The starting design is a 63-residue minibinder that lays its third strand along a strand of its target, a DUF4262 domain-containing protein from Xanthomonadales.

Starting design: MSKLHVEIVTLKDGKIKSVLYVQEHDFSLGLTDDELKDMLFEKAHEKYGVALKDDEKAIVSVD

Target: MGEDLATQNQRISDNIRDYGWHCLHVFPAKEGQDKFSYSIGFGKSYGSPEVLIFGLEREKAHALLNECAHLLKGGHIIVPGVEDGSVLAGDYKVVFKSVRPDRFGEYLGTAVRYYKDKPFSAVVMFLPDRQHRFPWHQGYDYIPAGEPLAIV

Folding the sequences together gives this model.
């Protein structure tokens, strides 16, 4: 167990050193809890919040996180609460909202382990529906967001 | 051939229960997340006698 943990920590550290960040996909065993993906290394490499995406298939979530990494490497600044047109194609925007620090242990345990005593921040990326609405708008019909809304 | 790295942790405090190395088969490249989750449960049960419990989650990354 200690050897296995040390090996995994080293692999994550190597990926952050070599590629700037590491991607995780989380599958809760409990039915009804949402899957999510998140970054580790955006803080260290780009001075940015880590980014979580709930409810999206892992390949699509990875592609969006990779686009965020590219933008951040180029100097893009994530501003929580503000519509951001840099991430998606066309006129679609995303909105990032800050994760409450008291929820980091529950949702971001691997990032907490990586950063140890160094503080970091995290945001959830909220996706629009085809009518450009977000989960807090009436009629929103894309990815249900009750769980991530409860932690921001 | 991809290799999946899987941690089994508790939902509340993120304590690591186990670390599994599961070699992904070629057909798994087209799996949905639900199909991947089911395959992980099956392989973990077959190889280690371990199934994910309701207070646990699988944390997955790919080489």
């Amino acid at each position: 167990m200690g050897e296995d943990l040390a090996t995994q920590n080293q692999r994550i550290s190597d990926n952050i050193r070599d590629y700037g960040w590491h991607c995780l996909h989380v599958f809760p065993a409990k039915e009804g809890q949402d899957k999510f993906s998140y970054s580790i290394g955006f803080g260290k490499s780009y001075g940015s919040p880590e980014v979580l995406i709930f409810g999206l298939e892992r390949e699509k979530a990875h592609a969006l996180l990779n686009e965020c990494a590219h933008l951040l490497k180029g100097g893009h600044i994530i501003v929580p609460g503000v519509e951001d047109g840099s991430v998606l194609a066309g006129d679609y925007k995303v909105v990032f909202k800050s994760v409450r620090p008291d929820r980091f242990g529950e949702y971001l345990g691997t990032a907490v382990r990586y950063y140890k005593d160094k503080p970091f921040s995290a945001v959830v990326m909220f996706l629009p529906d085809r009518q450009h609405r977000f989960p807090w708008h009436q009629g929103y019909d894309y990815i249900p967001a009750g769980e991530p809304l409860a932690i921001v | 051939m991809s290799k999946l790295h899987v941690e089994i942790v508790t939902l509340k405090d993120g304590k690591i229960k186990s670390v599994l190395y599961v070699q992904e088969h070629d057909f798994s490249l087209g799996l949905t997340d639900d199909e991947l989750k089911d395959m992980l449960f099956e392989k973990a049960h077959e190889k280690y006698g371990v199934a994910l419990k309701d207070d646990e989650k699988a944390i997955v990354s790919v080489d």

All structures here are computed, and each reported effect reflects a prediction about the interface, not a measurement.

Binder Glu56, Ala58 and Val60 form backbone hydrogen bonds with target Ala29, Phe27 and His25, respectively. From the binder's helix, Asp33, Leu36 and Lys37 gather around target Phe27, and Asp33 forms salt bridges with target Lys35 and Arg58. On the binder's first strand, His5 hydrogen-bonds to target Arg11 and Glu7 pairs with target Arg113. Each mutant is made from the best design so far, called the template, and all substitutions are in the binder.

Tyr21Phe removes the hydroxyl from a second-strand residue that grazes target Thr7. Predicted engagement of the target intensifies greatly, and this mutant becomes the template. Phe21 itself only brushes target Glu3, but neighbouring binder Leu20 now rests against Glu3 and makes a backbone hydrogen bond with target Gly2, while binder His5 also bonds to Glu3. Although some other contacts are lost, the benefit may come from a better fit against the target's N-terminal segment.

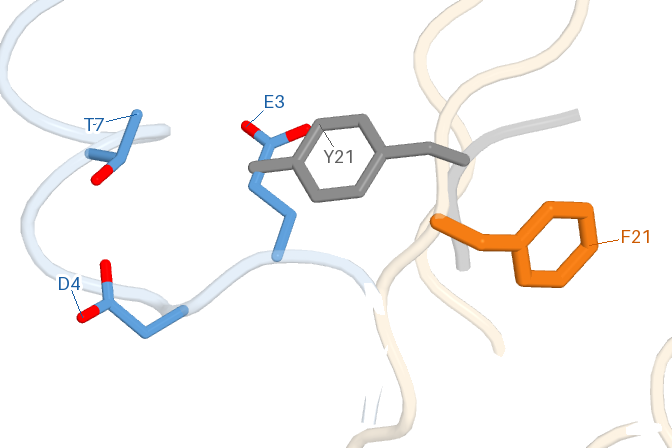
Tyr21Phe near target Glu3, Asp4 and Thr7, with the old side chain in gray, the new one in orange and target residues in blue. Dashes in these pictures mark polar contacts in a single prediction; the text follows the consensus of the predictions, so the two can differ.

Phe41His puts a polar ring at a helix position that lies against target Ala29. Relative to the template, modelled affinity decreases. The histidine keeps that contact and hydrogen-bonds to the backbone of target Phe27, but binder His5, Leu20 and Lys37 each lose a hydrogen bond. A nonpolar ring probably suits this patch better, and Phe41 stays.

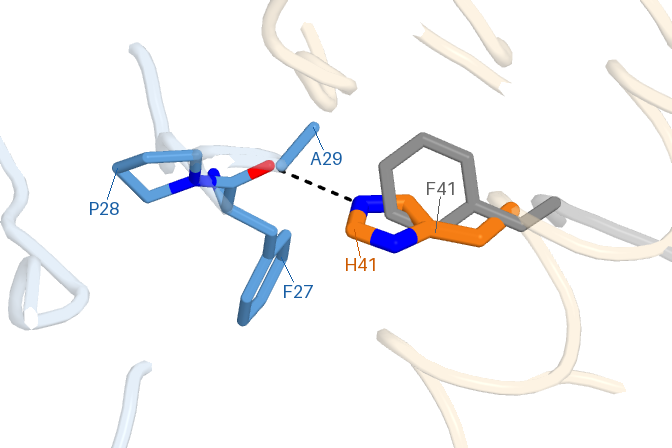
Phe41His beside target Phe27, Pro28 and Ala29.

Asp63Met replaces the acidic side chain at the binder's C-terminus, which lightly touches target Arg11 and Asn15. With this substitution, affinity is expected to fall sharply. Methionine still grazes Arg11, while binder His5 and Leu20 lose contacts with the target's N-terminal segment. A negative charge near the arginine may help even without close contact, so Asp63 is kept.

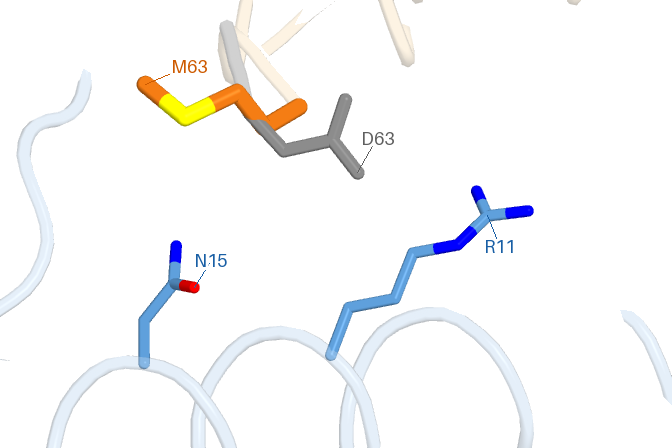
Asp63Met with target Arg11 and Asn15.

Tyr48Leu shrinks a helix residue that leans on target Met1. Computed engagement is essentially unchanged, and the template is retained. Leucine finds no lasting contact with the target, while binder Phe41 gains packing against target Phe27 and Pro28. The contact with Met1 appears to be dispensable.

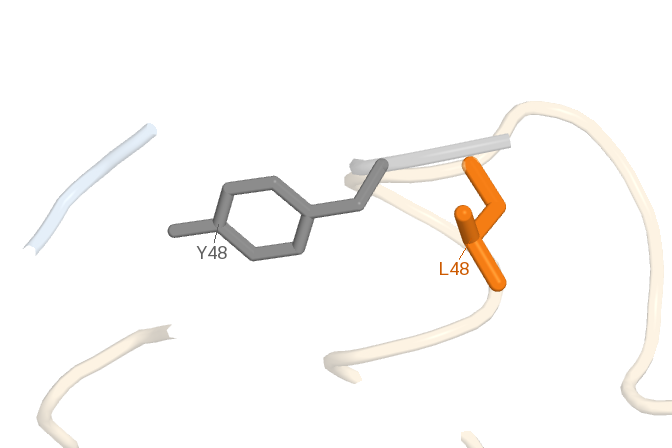
Tyr48Leu, with the old binder laid onto the new pose and no target residue close enough to draw.

Phe21Lys places a flexible, positively charged side chain where the ring brushes target Glu3. Predicted affinity drops far below that of the template, which keeps Phe21. Lysine only skims target Thr7 and forms no salt bridge with the nearby acidic residues. Binder Leu20 loses its hold on target Gly2, Glu3 and Leu5, suggesting that a nonpolar residue at position 21 supports its neighbour's contacts.

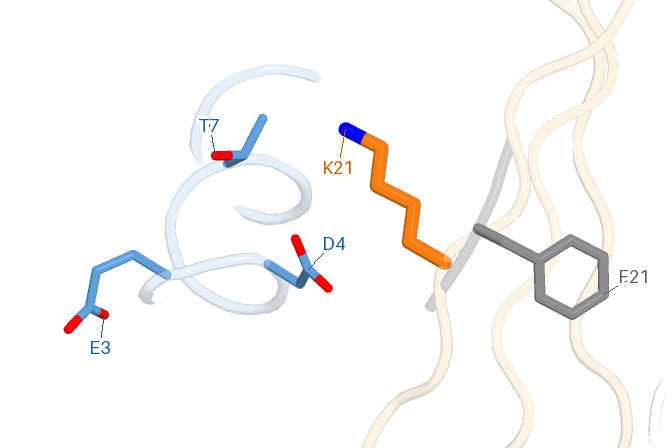
Phe21Lys near target Glu3, Asp4 and Thr7.

Ser2Val changes a first-strand residue that has no stable contact with the target. Affinity is predicted to increase, and the substitution joins Tyr21Phe in the template. Valine makes no stable contact either, and a few hydrogen bonds disappear elsewhere, so the contacts do not explain the gain. One possibility is that valine, whose branched side chain favors strands, steadies the binder's fold.

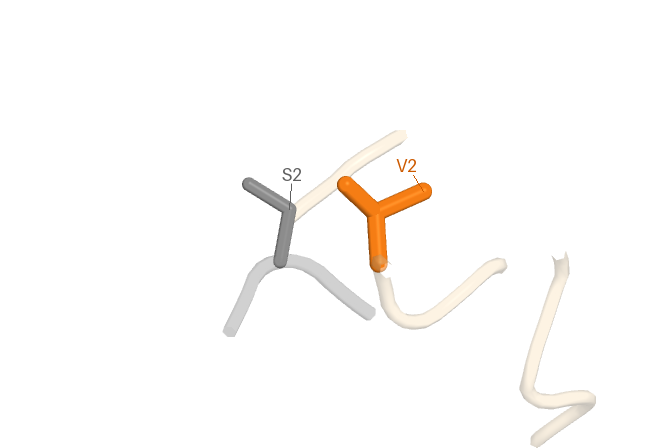
Ser2Val, with no target residue near enough to be shown.

Glu7Ile exchanges the salt-bridge partner of target Arg113 for a hydrophobic residue. Modelled engagement wanes markedly, and the mutant is set aside. Isoleucine has no consistent partner on the target, and the binder shifts position, losing the packing of its His5 on target Arg11 and of its Leu20 on target Leu5 and Gln8. The glutamate probably helps orient this side of the binder.

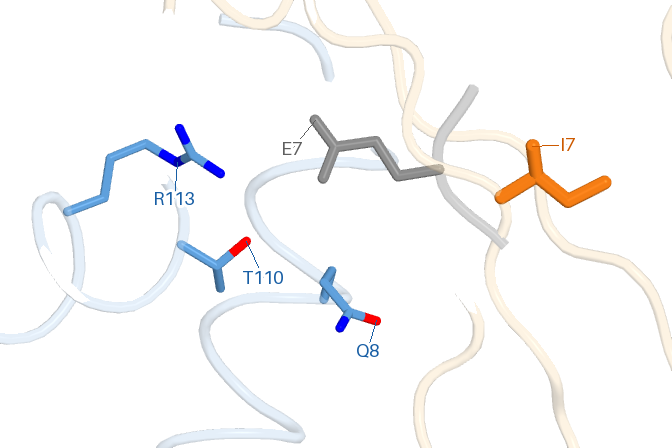
Glu7Ile with target Gln8, Thr110 and Arg113.

His5Tyr enlarges a ring that both lies against target Arg11 and hydrogen-bonds to it. Compared with the template, computed affinity decreases steeply, so His5 remains. Tyrosine preserves the packing but not the hydrogen bond, and binder Leu20 again parts from target Leu5 and Gln8. The compact histidine seems to place a polar atom where the longer tyrosine cannot.

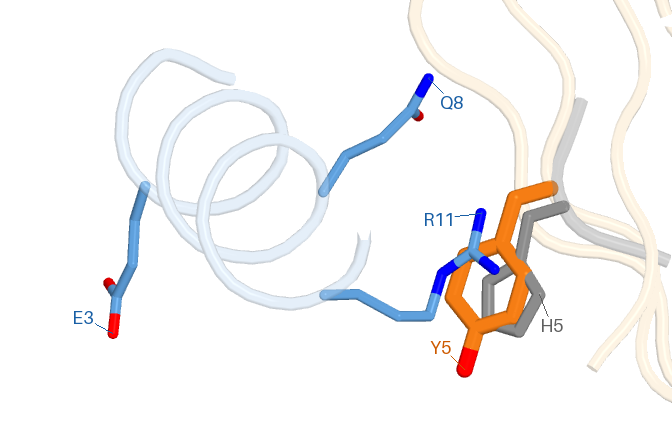
His5Tyr among target Glu3, Gln8 and Arg11.

Phe41Ile puts a branched aliphatic side chain in place of the ring, which in this template covers target Pro28 and Ala29. Affinity is expected to decrease, and the substitution is not kept. Isoleucine scarcely reaches Ala29, and binder Leu36 loses its packing against target Arg58. Taken with the histidine mutant, this suggests that the site needs both the reach and the nonpolar face of phenylalanine.

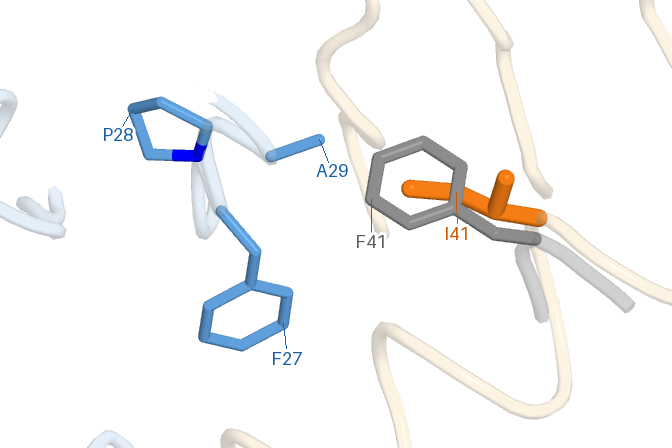
Phe41Ile beside target Phe27, Pro28 and Ala29.

Glu56Asp shortens a third-strand residue whose backbone bonds to that of target Ala29. Predicted engagement persists at about the same level, leaving the template as it is. Aspartate makes the same bond, and binder Asp54 adds a backbone bond with target Lys30. Side-chain length likely matters little because the main chain provides the contact.

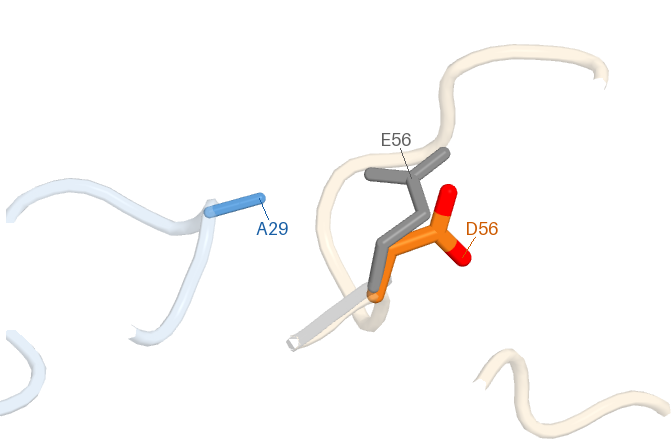
Glu56Asp next to target Ala29.

Glu7Asp keeps the charge that pairs with target Arg113 but shortens the side chain by one carbon. Modelled affinity is much lower than the template's, and Glu7 stays. Aspartate contacts and hydrogen-bonds to target Gln8 instead of bridging to Arg113, and binder Leu20 loses its packing on target Leu5 and Gln8. Charge alone is apparently insufficient without the reach of glutamate.

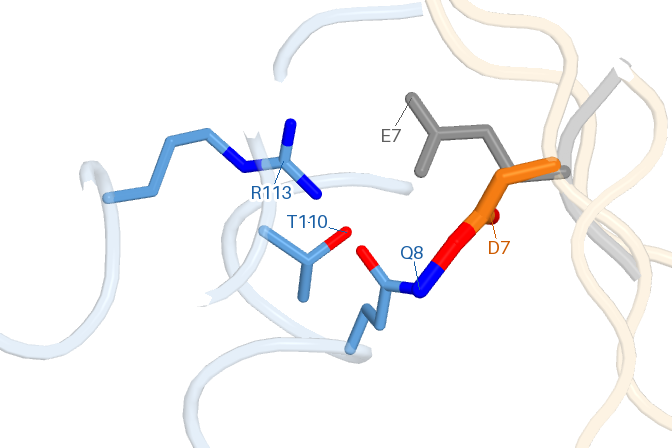
Glu7Asp with target Gln8, Thr110 and Arg113.

Phe21Tyr restores the starting hydroxyl, now alongside Val2, to a ring in glancing contact with target Met1 and Glu3. Affinity is predicted to decrease greatly, so the template keeps phenylalanine. Tyrosine holds no steady contact, and binder Leu20 comes away from target Leu5 and Gln8. As with lysine, a polar group here seems to disturb how the second strand meets the target.

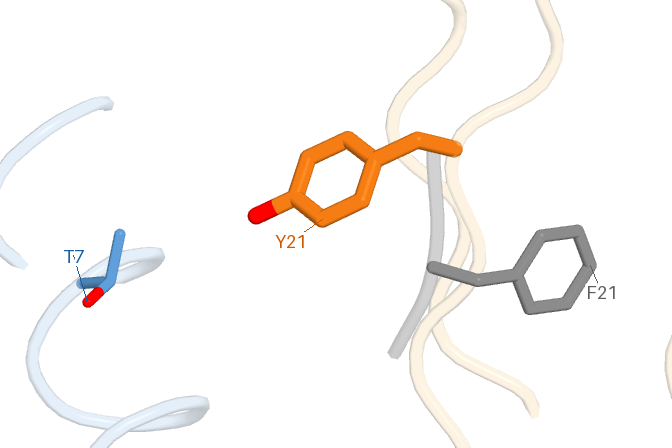
Phe21Tyr near target Thr7, with the old binder laid onto the new pose.

Leu20Arg introduces a charge at a residue that sits against target Glu3, Leu5 and Gln8 and shares a backbone hydrogen bond with Glu3. Computed engagement holds roughly level, and the mutant is not carried forward. Arginine preserves all these contacts and adds a hydrogen bond to Gln8, but it also approaches the positive charge of target Arg113. The new bond and the repulsion may offset each other.

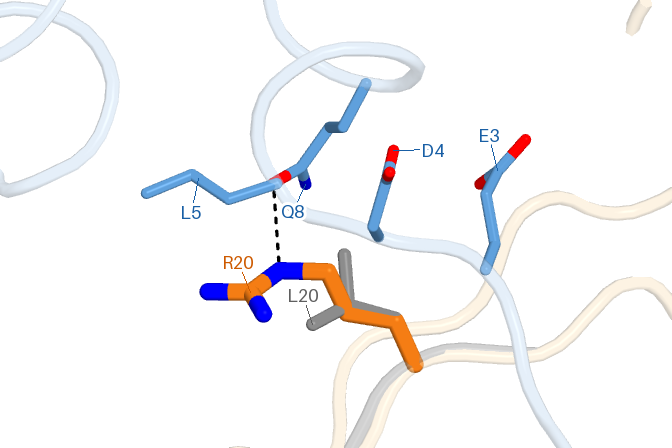
Leu20Arg against target Glu3, Asp4, Leu5 and Gln8.

Asp55Ile makes a loop residue hydrophobic just before the third strand, where aspartate has no persistent target contact. Predicted affinity increases over the template's, and this mutant takes its place. Isoleucine lightly touches target Ala29, and binder Glu7 gains a hydrogen bond to target Gln8. A nonpolar side chain may be a better neighbour for the alanine, though such small contact changes explain the gain only in part.

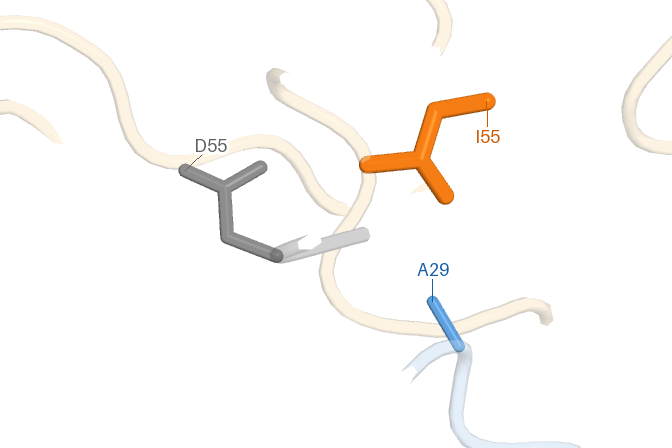
Asp55Ile near target Ala29, with the old binder laid onto the new pose.

Leu20Phe brings in an aromatic ring where leucine now packs against target Glu3 and Gln8 and bonds to the Glu3 backbone. Affinity is expected to stay about the same, and Leu20 is retained. The ring spreads over target Glu3, Asp4, Leu5 and Gln8, but the backbone bond is gone. Broader packing plausibly makes up for that loss.

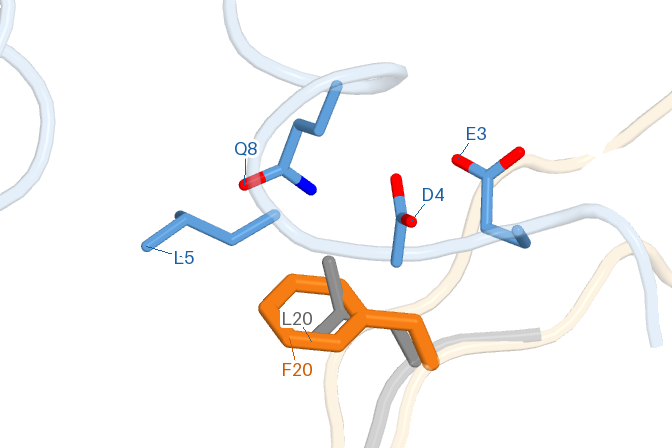
Leu20Phe against target Glu3, Asp4, Leu5 and Gln8.

Leu20Arg, this time on the template carrying Ile55, replaces the same leucine against target Glu3 and Gln8. Modelled engagement is little changed, and the template stands. Arginine keeps the backbone bond, packs against target Glu3 and Leu5, and hydrogen-bonds to Gln8. It again lies near target Arg113, which here loses its salt bridge to binder Glu7. That bridge may therefore be only part of what the glutamate contributes.

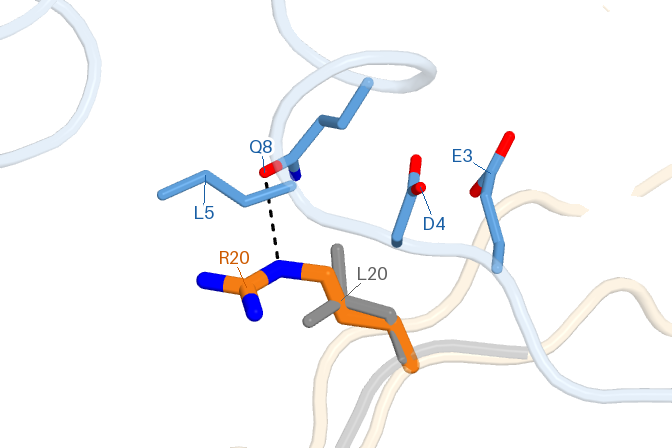
Leu20Arg in the Ile55 template, with target Glu3, Asp4, Leu5 and Gln8.

Asp63Glu lengthens the C-terminal acid that just reaches target Arg11. With the template as reference, computed affinity is maintained, and Asp63 stays. Glutamate makes no regular contact with the target. Its tolerance here, unlike that of methionine, fits the idea that charge matters more than a precise contact at this position.

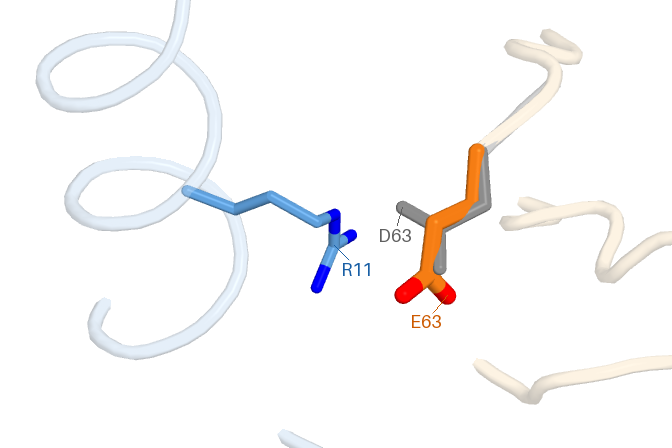
Asp63Glu near target Arg11.

Tyr48Val puts a small branched residue where the ring skims target Met1 and Gly2. Affinity is predicted to stay put, and the substitution is not adopted. Valine, like leucine before it, has no stable target contact, so this helix position probably contributes little to the interface.

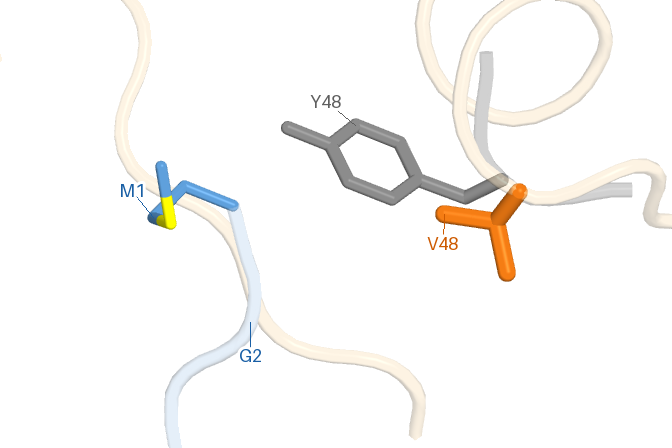
Tyr48Val with target Met1 and Gly2.

The best design overall is Ser2Val+Tyr21Phe+Asp55Ile. Its interface is modelled with confidence, and its predicted binding is far better than that of the starting design.

Best design: MVKLHVEIVTLKDGKIKSVLFVQEHDFSLGLTDDELKDMLFEKAHEKYGVALKDIEKAIVSVD

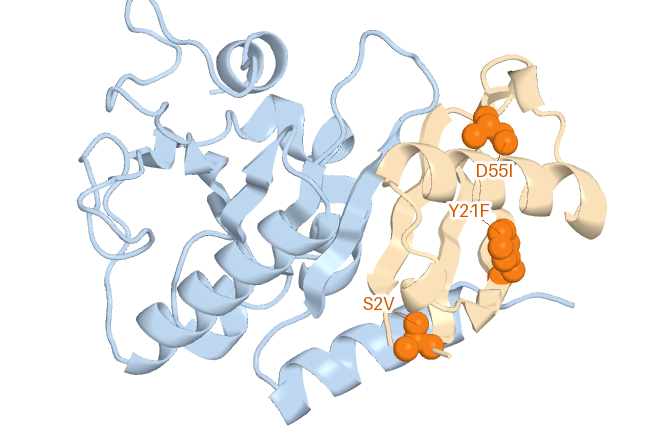
The whole final complex, with the target in pale blue, the binder in pale orange and the side chains of Ser2Val+Tyr21Phe+Asp55Ile as orange spheres.

For this target, the predictions favor a binder whose third strand pairs with the backbone of target His25, Phe27 and Ala29, with a helix covering Phe27 and binder Asp33 bridging to target Lys35 and Arg58. Most of that core is not varied here, so its importance is inferred from the structures. Among the binder positions tested, they favor histidine at 5 to bond with target Arg11, glutamate at 7 to reach target Gln8 and Arg113, phenylalanine at 41 against target Ala29, and an acid at 63. Phenylalanine at 21, valine at 2 and isoleucine at 55 are also preferred, despite little or no direct contact.

Binder position 20 accepts leucine, phenylalanine or arginine, all of which pack against the target's N-terminal segment, and some of that packing is lost in every mutant with a large predicted drop. Position 48 tolerates smaller hydrophobic residues, and 56 takes either acid. The predictions argue against a polar or charged group at 21, a shorter or nonpolar side chain at 7, tyrosine at 5, a smaller or more polar residue at 41, and removal of the side-chain charge at 63.